The surface this binder covers has two parts: a long helix near the target's C-terminal end, with greasy side chains along one stretch and lysines further along, and a set of loops rich in glycine and leucine beside it. The target is bacterial riboflavin synthase, the enzyme that carries out the last step in making vitamin B2. Every structure and outcome here is computed, not measured; the binding effects are plausible, but they remain predictions.

Target sequence: MFTGIIEKMGTVVEKSPNRITIEIEWKDLKVGESISVNGVCLTVAQSENFRPLARFTADLSRETLSSTTLGSLKVGNRLNLERALKLGERLGGHFLSGHVDGLGKVRAIIREEGGKVFEITTSPEILKYIVSKGSIGVDGISLTVVRVINGIGFSVSIIPHTKKVTTFGLLKVNDSVNIEVDMLAKYVENLINKKNEKSGITREILLEKGFL
Starting binder sequence: DDVDGLDEDEQIELAIKHIKKFHKIMQTGDLKVIKKNSKVLDKIMKQMAKLAKKNPDIAPAYEYMKMLLMYVFANQ

Predicted structure:
């Protein structure tokens, strides 16, 4: 379980087909620890401490390589890192599982007063869980949705602090990002669907017949 | 407290209302806001517990909401 408040950015120092080694200014990294890497929950397989830095190595599953941005990482890339919550630790942001639901792509970066607005496209299967002023995880960062964009994607507002301490300061148009939707939004959608199934009239049927 | 008189559709509607209200408080990520709303959250959880017992479709949401509160209030 993660908060989506990024503790530190790390750097890829080694990459092989099924393993990644990441360097970060942390201490007391332990084998078996869970770390969010751009929103992907990885388990520390090996760790090495050499103050003020540490390195950890994690295995990358085939699913992780094919379904997240981690498959395209290269040595020198910067990463959003967060250590897993322990029970009773501080709360910040919304809760993230570290299981990516799909990919998004940066469509536009718009400068505005007080920061930048990022427009991100994603699949309809992801969008159905995204609502204006709702919570979203992007590369492991907990953000508030500014608006949903015409069934194509969504926008988020990035304040200067978030840009400085996260990969949002490095993103370019057409870059891919990891998306995790809010788990409570999934439960609400599931309950709506189960209610409609039992009534024999689904939301889809009502829309098709012009009642919605 | 009037969960006992609800039909299945009313149970689901009330559960959705409680999940959305719970979510609005929790998504702030602010421990002061969450603690300030502790009485509201407690009422929500009591009603969700009753709903989950009556309707298995609600139980997964209730169990997830309990887990989130454990992360907030453990060691407080």
């Amino acid at each position: 379980m993660f908060t989506g408040i990024i503790e530190k950015m790390g750097t890829v120092v080694e990459k092989s087909p099924n393993r990644i080694t990441i360097e970060i200014e942390w201490k007391d990294l332990k084998v078996g620890e869970s770390i969010s890497v751009n929103g992907v929950c990885l388990t520390v397989a090996q760790s090495e401490n050499f103050r003020p830095l540490a390195r950890f190595t994690a295995d990358l599953s085939r699913e992780t390589l094919s379904s997240t941005t981690l498959g395209s990482l290269k040595v020198g890339n910067r990463l959003n890192l967060e250590r897993a919550l322990k029970l009773g630790e501080r709360l910040g942001g919304h809760f993230l599982s570290g299981h990516v639901d799909g990919l998004g792509k940066v469509r536009a970066i718009i400068r505005e007063e007080g920061g930048k607005v990022f427009e991100i496209t994603t699949s309809p299967e992801i969008l159905k869980y995204i609502v204006s002023k709702g919570s979203i995880g992007v590369d492991g960062i907990s953000l508030t949705v500014v608006r949903v964009i015409n069934g194509i994607g969504f926008s988020v507002s990035i304040i200067p602090h978030t840009k400085k301490v996260t990969t949002f300061g490095l993103l370019k148009v057409n870059d891919s990002v990891n998306i995790e939707v809010d788990m409570l939004a999934k439960y609400v959608e599931n309950l709506i669907n189960k209610k409609n199934e039992k009534s024999g009239i689904t939301r889809e049927i009502l829309l098709e017949k012009g009642f919605l | 407290d009037d969960v006992d008189g609800l039909d299945e559709d009313e149970q689901i509607e009330l559960a959705i209302k409680h999940i959305k209200k719970f979510h609005k408080i929790m998504q702030t990520g602010d421990l002061k806001v969450i603690k300030k709303n502790s009485k509201v959250l407690d009422k929500i959880m009591k009603q969700m517990a009753k709903l989950a017992k009556k309707n298995p479709d609600i139980a997964p949401a209730y169990e997830y909401m309990k887990m989130l509160l454990m992360y907030v209030f453990a060691n407080q």

The binder is a small protein of three helices, and its first and third helices do most of the touching. On helix 1, I12, I16, I19 and F22 lie along the target's L184, V188, L191 and I192, while the acids E8, D9 and E13 sit near the target's K195 and K198. On helix 3, D57 pairs with K194 and K198, Y64 covers M183, L184 and Y187, and M67, L68, Y71 and V72 reach the target's M1 and its loop residues L85, L87, L91 and F95. This design is the first incumbent, and each candidate is compared with the incumbent of its moment.

The first candidate carries I16→Y, in the middle of helix 1, where the isoleucine packs on the target's L191 and I192. It is predicted to bind far more weakly, so the incumbent stays. The model finds no placement of this candidate that can be trusted, so there are no new contacts to read. A plausible inference is that the bulkier, more polar tyrosine does not fit a spot that held a compact greasy side chain.

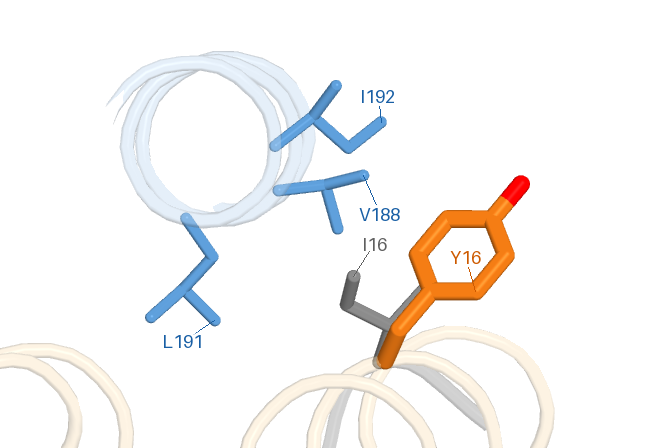
I16→Y on the binder, near V188, L191 and I192 of the target, with the old side chain in gray, the new one in orange and the target's residues in blue. These views use one predicted model apiece and draw its polar contacts as dashes; the description keeps to bonds found in a majority of the models.

The next candidate joins two replacements on helix 3, D57→A/Y71→F. D57 forms salt bridges with the target's K194 and K198; Y71 packs on M1, L85, L87 and F95. The pair is predicted to be neutral, and the incumbent is kept. A57 still rests on K194 but has no charge to offer, and the binder's E8 stops packing on K198. F71 keeps all of the tyrosine's neighbors and adds K86, perhaps because the aromatic ring supplies most of that contact.

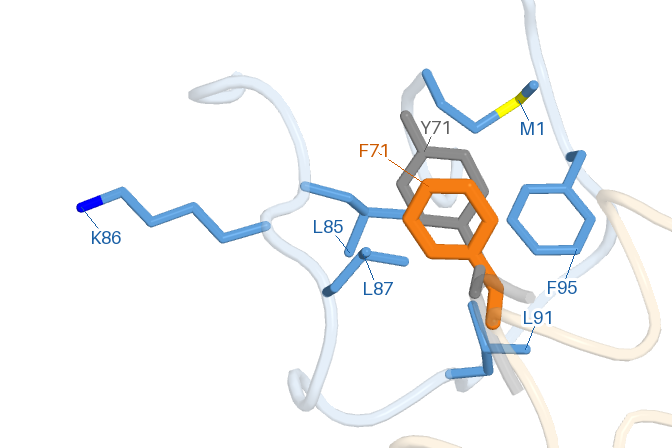
Y71→F on the binder, near M1, L85, K86, L87, L91 and F95 of the target.

H23→F/Y64→A comes next. H23, on helix 1, hydrogen-bonds to the target's D182 and packs on D182 and L184, while Y64 covers M183, L184 and Y187. Together the replacements are predicted to be severely damaging, and the incumbent stands. The whole pose shifts: F23 now meets M183, A64 keeps only Y187, and I19, K20 and F22 lose contacts on the target's helix, though M26 and Q27 gain F95. Loss of the large aromatic at 64 may contribute, but the two replacements cannot be separated.

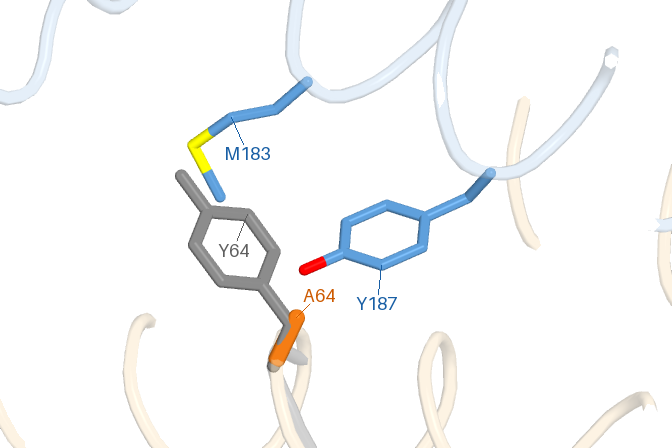
Y64→A on the binder, near M183 and Y187 of the target, with the old binder laid onto the new pose.

L68→Q swaps a greasy helix 3 side chain, which packs on the target's F95, for a polar one of similar length. This candidate is predicted to be tolerated, with no clear change in binding, and it is not carried forward. Q68 still packs on F95, so similar size may be enough to hold this contact.

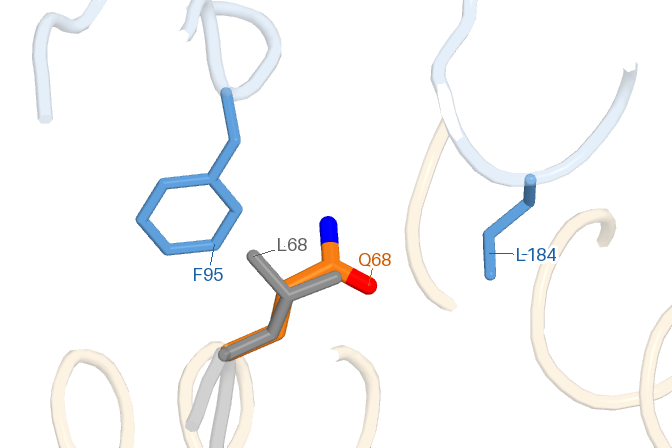
L68→Q on the binder, near F95 and L184 of the target.

K20→L/V72→I touches both main helices. K20 packs on the target's V188, and V72 on L91. The prediction is neutral, and the incumbent remains. L20 turns to L206 and F211 near the target's C-terminus, while I72 packs on F95 in place of L91; E8 and H23 also lose packing, on K198 and D182. Greasy contacts gained may roughly offset those lost.

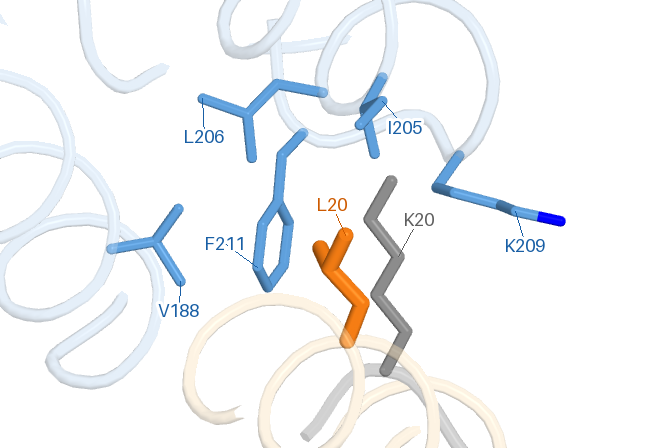
K20→L on the binder, near V188, I205, L206, K209 and F211 of the target.

With A15→E, a small helix 1 residue that only grazes the target's L191 becomes a longer, charged one. The candidate is predicted to bind more weakly and is dropped. E15 does pack on L191, and the binder's I58 joins it there, but D9 comes away from K195. The likely trouble is a negative charge set against a greasy leucine, which cannot repay it.

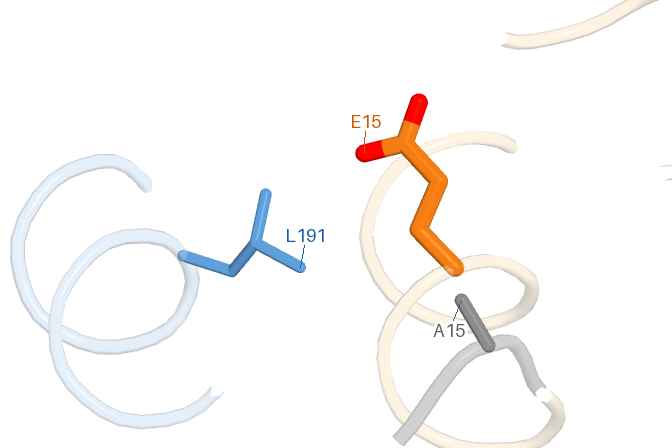
A15→E on the binder, near L191 of the target.

E13→Y removes a helix 1 acid that forms a salt bridge with the target's K195 and packs on it. The effect is predicted to be neutral, so the incumbent holds its place. Y13 turns instead to L206 and F211, I16 and K17 also reach F211, and D9 finds I201, while E8 loses its packing on K198. An aromatic among greasy residues may make up for the lost charge pair.

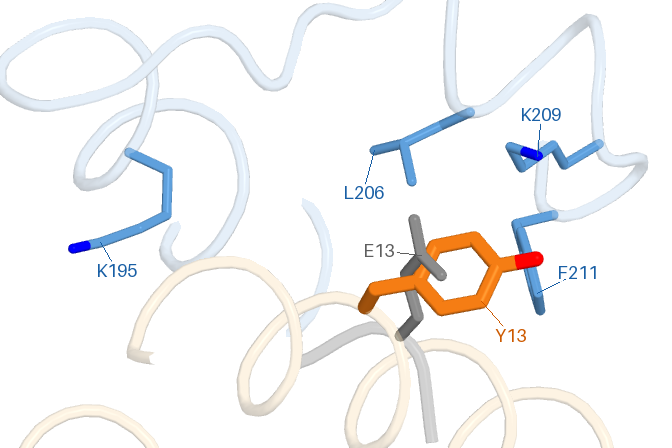
E13→Y on the binder, near K195, L206, K209 and F211 of the target.

I12→Y lies one turn before I16 on helix 1, where the isoleucine packs on the target's L191 and K195. This candidate is predicted to bind more tightly, and it becomes the new incumbent. Y12 keeps both neighbors and adds K194, although E8 no longer packs on K198. The larger aromatic side chain probably covers the leucine and the lysines' long chains together.

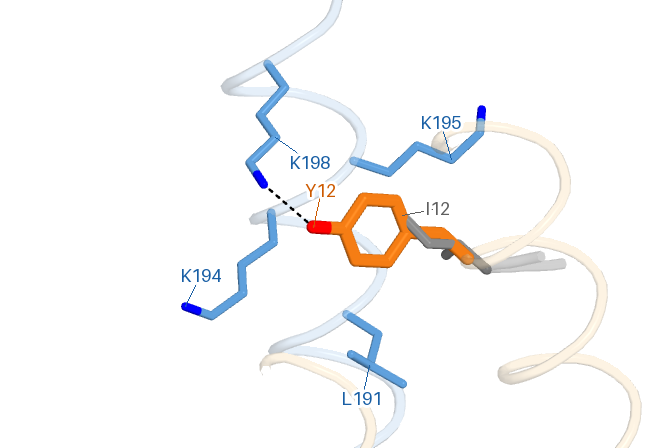
I12→Y on the binder, near L191, K194, K195 and K198 of the target.

M26→Y/Y71→F builds on that tyrosine. M26, near the end of helix 1, only brushes the target's G92 and G93; Y71 now packs on L85 and F95. The pair is predicted to be tolerated, neither helping nor hurting clearly, and is not kept. Y26 packs on F95, F71 adds L87, and N75 gains a hydrogen bond to the backbone of the target's E89. The contacts do not explain why these additions bring no gain.

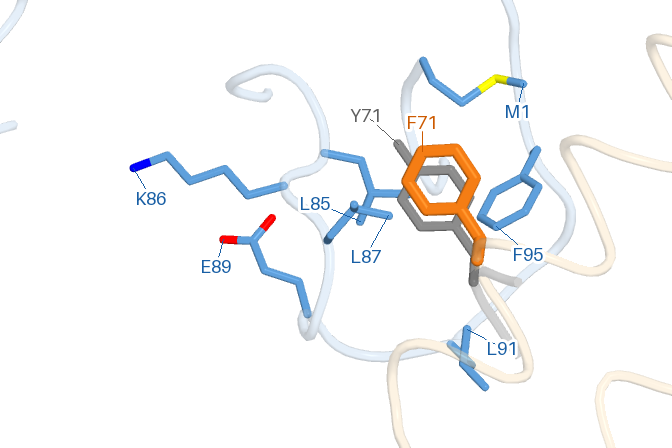
Y71→F on the binder, near M1, L85, K86, L87, E89, L91 and F95 of the target.

H23→S/L31→Y shortens a contact residue on helix 1 and alters one at the edge. H23 hydrogen-bonds to the target's D182 and packs on L184, while L31, on helix 2, barely meets R90. Together they are predicted to be advantageous, and both are carried forward. S23 still packs on L184 but gives up the bond to D182, Y31 has no steady contact with the target, and L68 now reaches L184. These contacts leave the gain largely unexplained, and neither replacement can claim it.

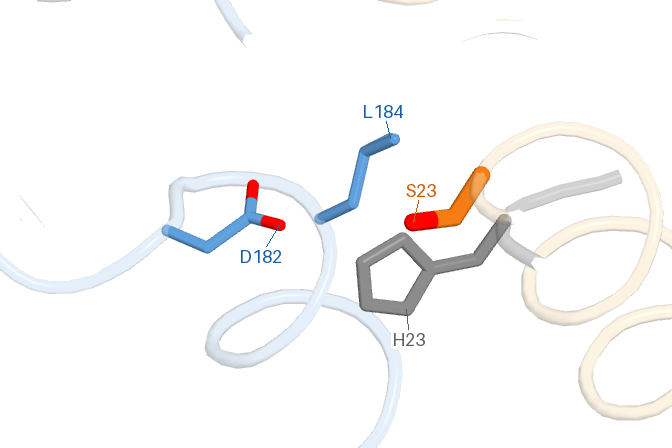
H23→S on the binder, near D182 and L184 of the target.

Q27→N/A74→P works at the ends of the two main helices. Q27 hydrogen-bonds to the backbone of the target's K133, and A74, in the closing loop, lightly touches L87. The candidate is predicted to bind more tightly and takes over as the incumbent. N27 packs on H94 and hydrogen-bonds to S135 and D182, while P74 packs on G88. The shorter amide may suit this polar corner, but the proline arrives with it, so the credit stays shared.

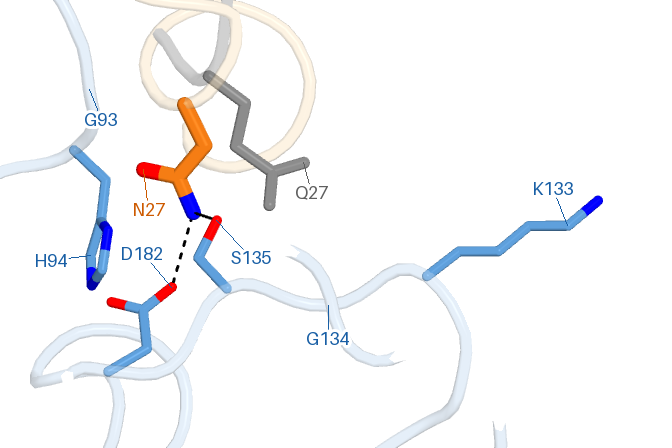
Q27→N on the binder, near G93, H94, K133, G134, S135 and D182 of the target.

N27→E/L68→Q puts an acid at that polar corner and a polar side chain where L68 packs on the target's F95 and L184. The pair is predicted to be deleterious, and the incumbent stays. E27 merely skims H94, K133, G134 and S135, its hydrogen bonds gone; Q68 keeps F95 but loses L184, and I58 leaves L191. An acid near D182 may be repelled. L68→Q alone was neutral in the starting design, which points toward E27 without proving it.

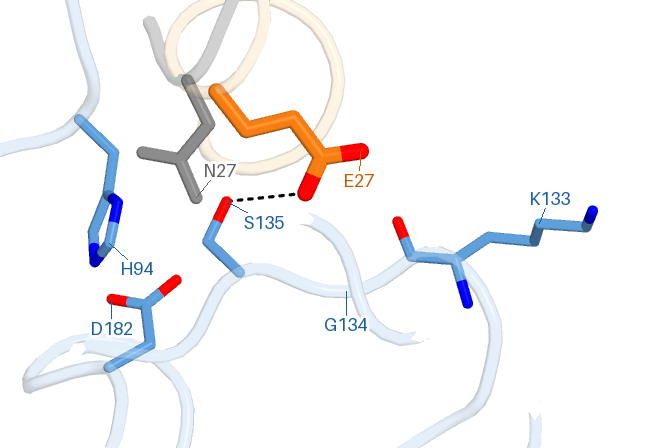
N27→E on the binder, near H94, K133, G134, S135 and D182 of the target.

D9→T replaces an acid that packs on the target's K195 with a small, uncharged polar residue. It is predicted to be neutral, and the incumbent is unchanged. T9 packs on K195 as well, so the charge here seems to add little.

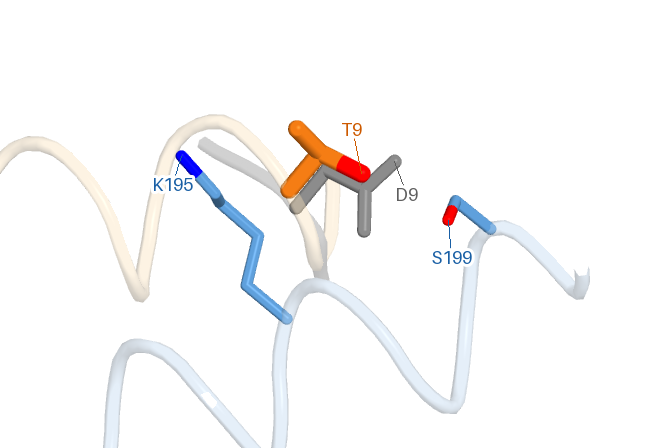
D9→T on the binder, near K195 and S199 of the target.

L68→M trades one greasy side chain for another against the target's F95 and L184. The replacement is predicted to be tolerated, with no real difference, and it is not adopted. M68 packs on the same two residues, as its similar size and greasiness would suggest.

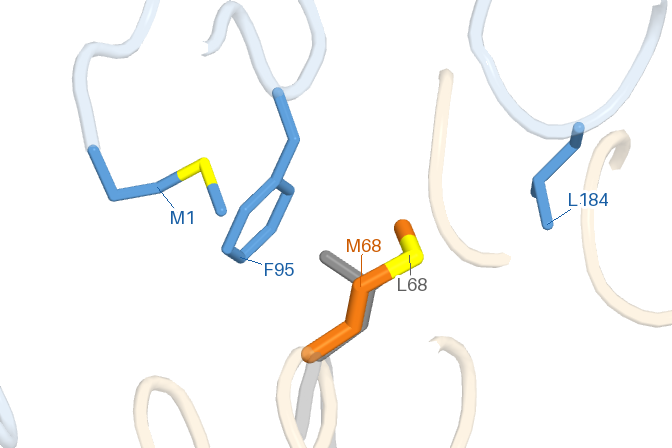
L68→M on the binder, near M1, F95 and L184 of the target.

I34→W enlarges a helix 2 residue that barely reaches the target's L91. The candidate is predicted to bind more weakly, and the incumbent survives. W34 packs on L91, and S23 gains a hydrogen bond to D182, but V72 loses L91. The bulky ring may simply displace a neighbor's contact instead of adding to it.

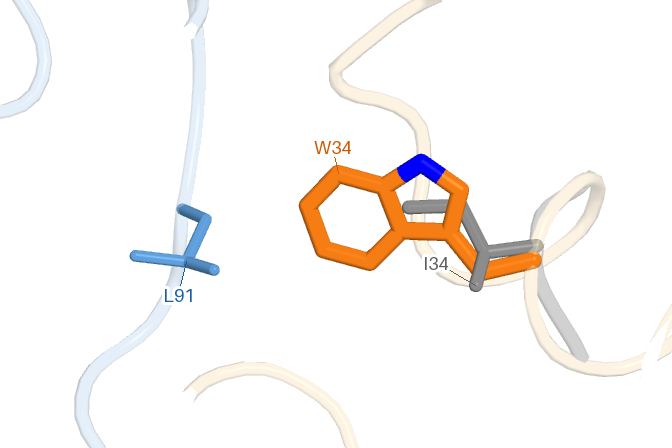
I34→W on the binder, near L91 of the target.

The best design overall is therefore the incumbent that carries I12→Y, H23→S, L31→Y, Q27→N and A74→P. It is predicted to bind far more tightly than the starting design, and its modelled interface is a confident one.

Final binder sequence: DDVDGLDEDEQYELAIKHIKKFSKIMNTGDYKVIKKNSKVLDKIMKQMAKLAKKNPDIAPAYEYMKMLLMYVFPNQ

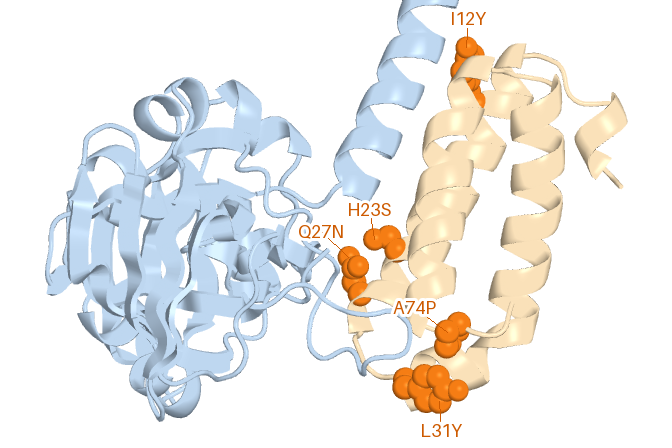
The whole final complex, with the target in pale blue, the binder in pale orange and the side chains that differ from the start as orange spheres.

For this target, the predictions favor a greasy stripe on helix 1 laid along L184, V188, L191 and I192. Position 16 should stay a compact isoleucine, since tyrosine there is predicted to be ruinous, while position 12, beside the lysines, favors tyrosine. Position 15 is better small than acidic. On helix 3, position 68 accepts leucine or methionine, and glutamine was tolerated in the starting design; position 71 appears to accept either tyrosine or phenylalanine, though phenylalanine was only tried alongside other replacements. Keeping Y64 looks prudent, but its loss was never tested alone.

Acids suit the lysine-rich end of the target's helix, yet replacing D9 or E13 singly, or D57 together with Y71, is predicted to cost little, so no one of these charges seems essential. Near H94, S135 and D182, asparagine at 27 looks favorable and glutamate doubtful, with both verdicts blurred by partner replacements. Serine at 23 and proline at 74 likewise belong to winning pairs, not to proven single gains. Above all, the predictions warn against adding bulk or charge merely to gain a contact: E15 and W34 both touch more of the target, and both are predicted to bind more weakly.